Q: The starting design is a 64-residue minibinder: MSEEEKERAIYELDERLEEMFKRYGVPPYVQRLLRDHILMIAEDDPIPTDEEAERIIRRALREL

Its target is ATP--cob(I)alamin adenosyltransferase from Gammaproteobacteria: MLLNTTYFPLVWMQLGNAGIDTTDEGFATFEALLLREEPFVLLDADSAQREEREHAHEERKQLSLWMKRHKTALRTFVRGQINVEPDPARQACVRAFRPTFEAFWGYPLFVAASQEEAFKVADRLLAK

How does the binder sit?

A: All structures and binding effects here are computed, not measured. The binder's second helix supplies most of the interface: Leu33, His37 and Met40 lie against a target patch that includes Phe97 and Phe104, while Glu43 and Asp44 face the target's Lys61 and Lys68. The binder's C-terminal end rests around target Ala96.

Q: After changing arginine 35 to lysine and histidine 37 to valine, does it bind more or less avidly?

A: Less avidly, the predictions suggest. Arg35 forms a salt bridge with target Glu54, and His37 hydrogen-bonds to target Trp105, which valine's side chain cannot do. The variant has no reliable pose, and neither change can be blamed alone.

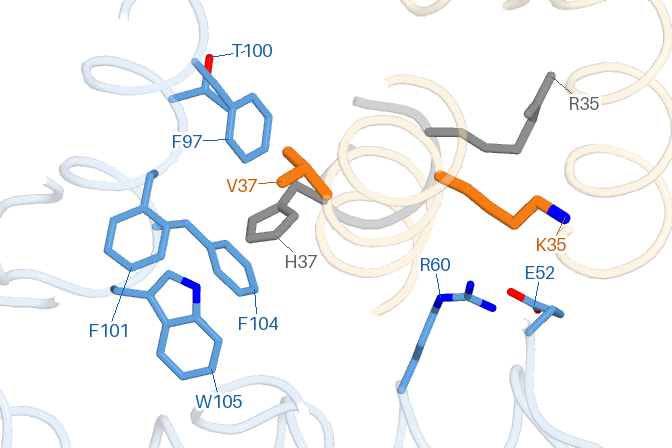
Arginine 35 to lysine and histidine 37 to valine near target Phe97 and Trp105, with old side chains gray, new ones orange and target residues blue. Here and below, any dashes link polar atoms that lie close in one sampled model; the text counts only contacts that most of the models share.

Q: Does glutamate 3 to tyrosine, with glutamate 63 to arginine, make a stronger or weaker binder?

A: Weaker, as modelled. Glu3 pairs with target Lys61, and Glu63 touches target Ala96. Tyrosine cannot keep that charge pair, but where the new side chains settle is uncertain.

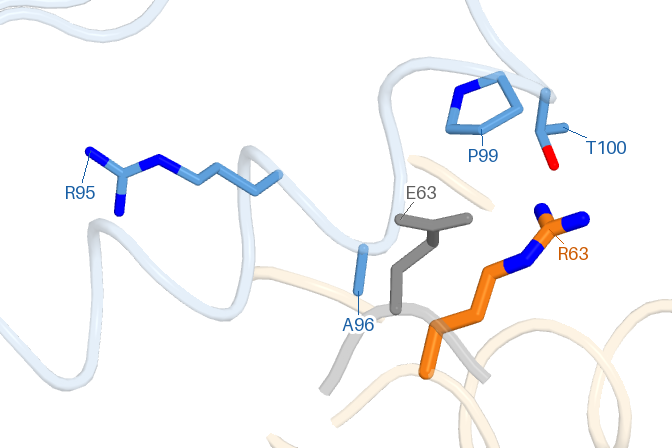
Glutamate 63 to arginine, near target Arg95 and Ala96.

Q: Is glutamate 63 to glycine predicted to strengthen binding?

A: No, it appears to weaken it. No dependable pose emerges, but glycine has no side chain to lay against target Ala96 and may loosen the binder's third helix.

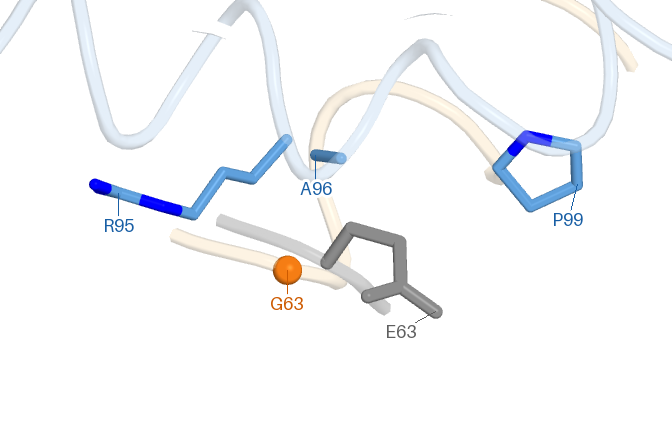
Glutamate 63 to glycine, beside target Ala96 and Pro99.

Q: Is histidine 37 to serine, with glutamate 63 to lysine, favourable?

A: No, it is predicted to be unfavourable. Serine is probably too small to replace the histidine ring against target Phe97 and Phe104, though the new contacts are unresolved and lysine may share the blame.

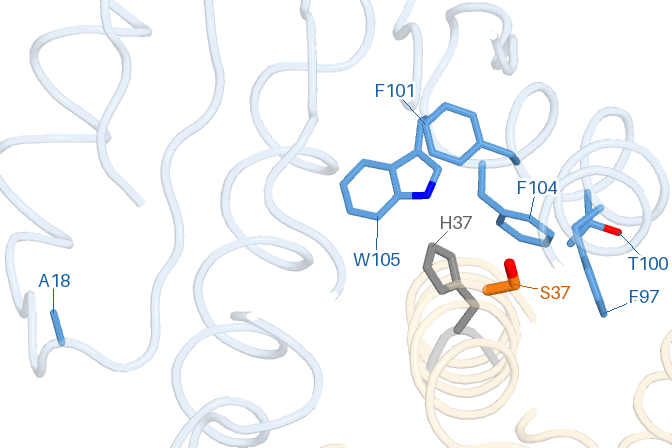
Histidine 37 to serine, among target Phe97, Phe104 and Trp105.

Q: After leucine 33 to tyrosine and arginine 35 to glycine, is binding tighter or looser?

A: Looser, by prediction. Tyrosine may crowd the spot where Leu33 meets target Phe97, and glycine gives up the salt bridge to target Glu54. Without a trustworthy pose, both explanations are tentative.

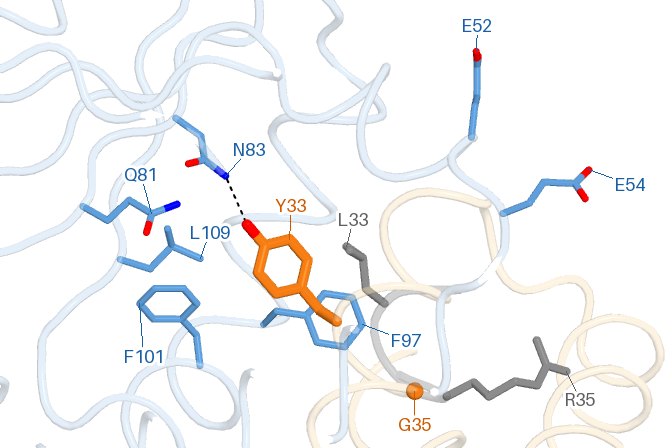
Leucine 33 to tyrosine and arginine 35 to glycine, near target Phe97 and Glu54.

Q: Is the tyrosine 29 to phenylalanine variant stronger or weaker?

A: Weaker in the model, so the start remains the current lead. Tyr29 lies against target Arg90 and Cys93. Only its hydroxyl is removed, suggesting that group matters, but the variant cannot be placed well enough to show why.

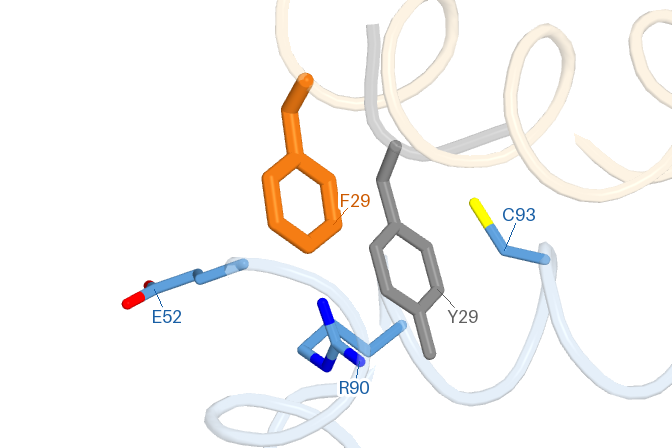
Tyrosine 29 to phenylalanine, beside target Arg90 and Cys93.

Q: Is glutamate 43 to tryptophan expected to strengthen binding?

A: Yes, it appears to, and this becomes the current lead. Glu43 hydrogen-bonds to target His57; tryptophan gives that up but keeps contact with target Lys61 and Ser64. The binder's first helix also engages differently: Glu7 pairs with target Lys61, while Tyr11 and Asp14 take up target His57. The broad ring and these new contacts may both contribute.

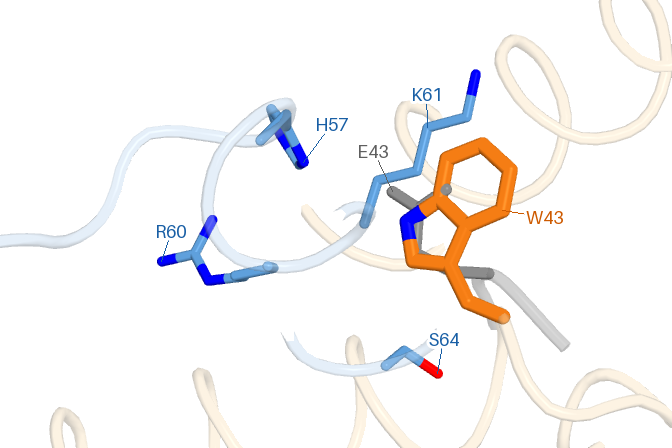
Glutamate 43 to tryptophan, near target His57, Lys61 and Ser64.

Q: Is aspartate 36 to arginine a favourable change?

A: No, predicted binding is far worse. In the current lead, Asp36 hydrogen-bonds to target His55 and pairs with target Arg60. Arginine would bring like charges together, a plausible cause, although its placement is unknown.

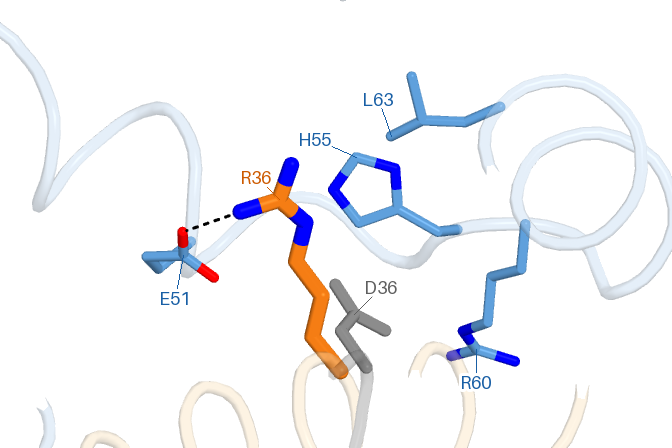
Aspartate 36 to arginine, near target His55 and Arg60.

Q: After tryptophan 43 to tyrosine, does it bind more or less avidly?

A: Less avidly, as computed. Tyrosine keeps contact with target Lys61, trades packing against Ser64 for Arg60, and hydrogen-bonds to target His57. These contacts do not explain the loss; perhaps tryptophan's larger surface fits better.

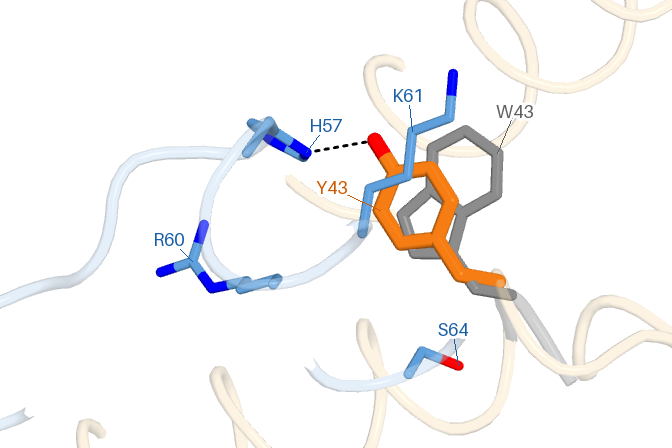
Tryptophan 43 to tyrosine, near target His57, Arg60 and Lys61.

Q: Is the aspartate 44 to alanine variant stronger or weaker than the current lead?

A: Far stronger in the predictions, and it is carried forward. In the design it replaces, Asp44 only grazes target Ser64, Met67 and Lys68. With alanine, backbone hydrogen bonds form to that serine and lysine. Shedding a poorly engaged charge may let the helix settle closer.

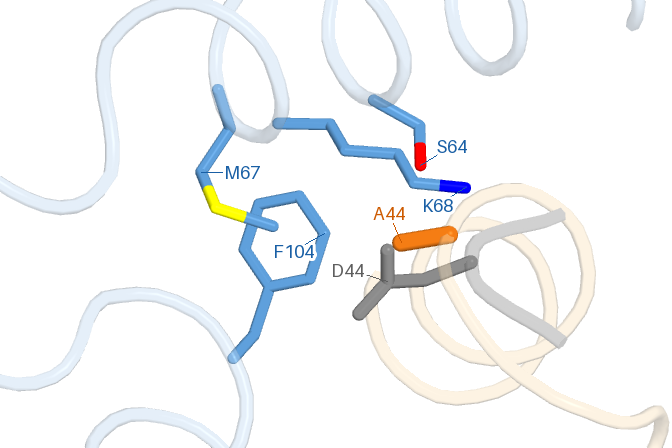
Aspartate 44 to alanine, beside target Ser64, Met67 and Lys68.

Q: Is isoleucine 41 to arginine, with glutamate 63 to leucine, predicted to bind more strongly?

A: Yes, it appears so, and both changes stay. Leu63 keeps the contact with target Ala96 and adds Pro99, nonpolar partners that suit it. Arg41 largely loses isoleucine's contact with target Phe104, while binder Arg35 gains a salt bridge to target Glu54. This step cannot divide the credit.

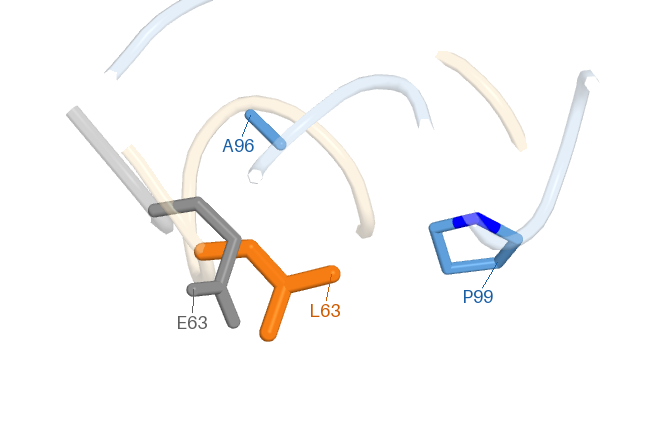
Glutamate 63 to leucine, beside target Ala96 and Pro99.

Q: Is aspartate 14 to glutamate, with leucine 64 to glutamine, favourable?

A: No, it is modelled as highly unfavourable. Glu14 keeps the hydrogen bond to target His57 but loses the packing. Leu64 covers target Ala92, Cys93 and Ala96, whereas polar glutamine finds no lasting contact. Losing that hydrophobic anchor may matter, though neither change is tested alone.

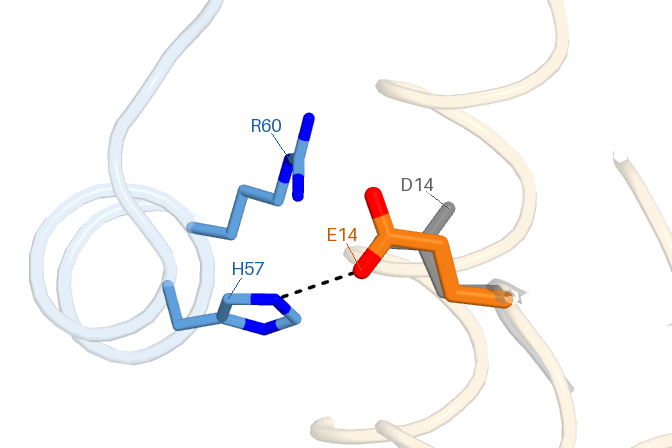
Aspartate 14 to glutamate, near target His57 and Arg60.

Q: After valine 30 to leucine and aspartate 36 to threonine, is binding tighter or looser?

A: Tighter, by prediction, making this the current lead. The longer Leu30 reaches beyond target Cys93 to Ala96 and Phe97. Thr36 exchanges aspartate's bonds to target His55 and Arg60 for a hydrogen bond to target Glu51, while still touching that arginine. Binder Tyr29 and Leu33 gain contacts too. Either change, or both, could be responsible.

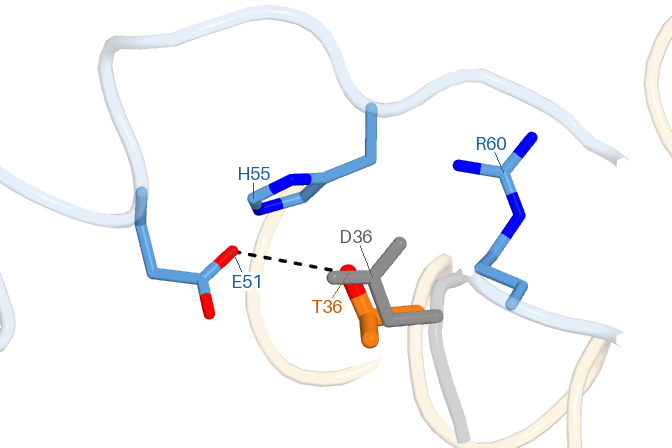
Aspartate 36 to threonine, near target Glu51, His55 and Arg60.

Q: Does arginine 32 to alanine, with isoleucine 56 to tyrosine, make a stronger or weaker binder?

A: Weaker, as computed. Ala32 still touches target Glu51, but Tyr56 loses isoleucine's hold on target Thr100, and binder Ala60 leaves target Ala96. The bulky ring may displace the third helix, though this step does not isolate it.

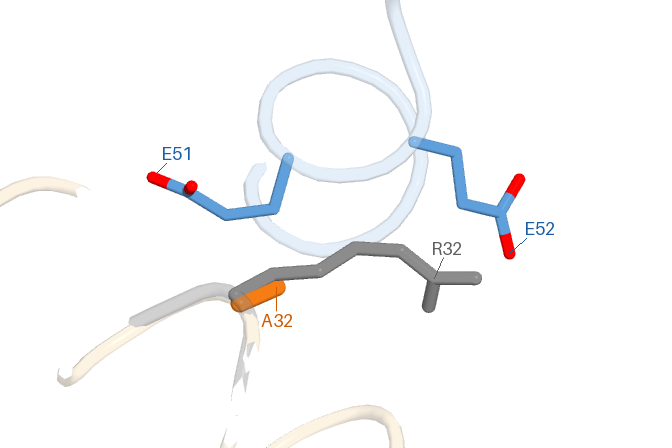
Arginine 32 to alanine, beside target Glu51 and Glu52.

Q: Is alanine 44 to leucine predicted to strengthen binding?

A: No, it appears comparable, so alanine stays. Leucine rests against target Ser64, Lys68 and Phe104 in place of the backbone hydrogen bonds, possibly an even trade.

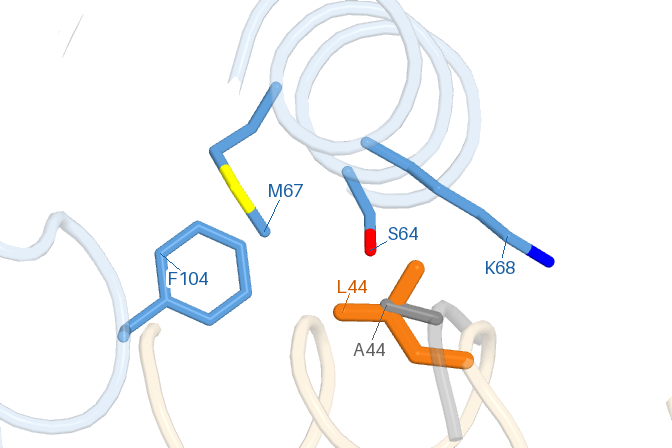
Alanine 44 to leucine, near target Ser64, Lys68 and Phe104.

Q: Is histidine 37 to tyrosine, with tryptophan 43 to glutamate, favourable?

A: No, predicted binding falls sharply. Tyr37 retains target Phe97 and Phe104 but loses Phe101 and the hydrogen bond to Trp105. Glu43 still touches target Lys61, yet binder Asp14 lets go of target His57. Both changes may hurt.

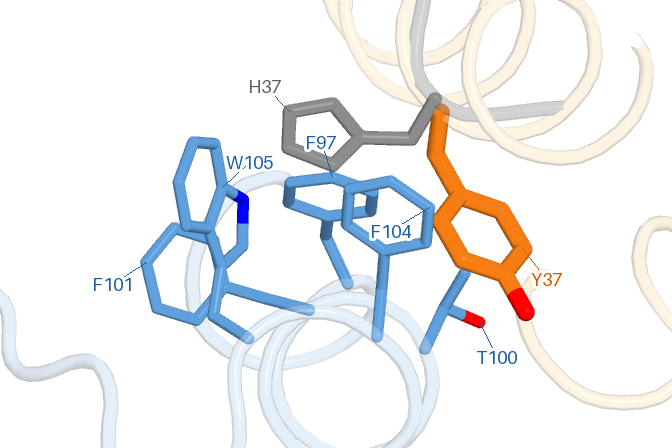
Histidine 37 to tyrosine, among target Phe97, Phe101, Phe104 and Trp105.

Q: Which design ranks best overall?

A: The one carrying Leu30, Thr36, Arg41, Trp43, Ala44 and Leu63, predicted to bind far better than the start, with a confidently modelled interface: MSEEEKERAIYELDERLEEMFKRYGVPPYLQRLLRTHILMRAWADPIPTDEEAERIIRRALRLL

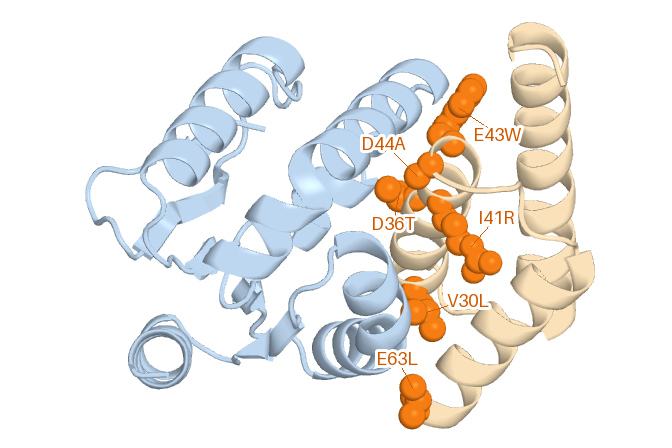
The final complex, with the target pale blue, the binder pale orange and side chains that differ from the start as orange spheres.

Q: What does this target want from a binder?

A: On the binder's second helix, the predictions favour tryptophan at 43, against target Lys61, and uncharged alanine or leucine at 44. Single changes support both, as they do tyrosine at 29.

Paired changes suggest, less firmly, leucines at 30, 63 and 64 over the target's Cys93, Ala96 and Pro99, and a small polar residue at 36. They also point to keeping binder Leu33 and Ile56, along with His37, which packs among the target's phenylalanines while hydrogen-bonding to its Trp105.

The predictions argue against arginine at 36, beside target Arg60, and glycine at 63, and more tentatively against a polar residue at 64 or tyrosine at 33, 37 or 56.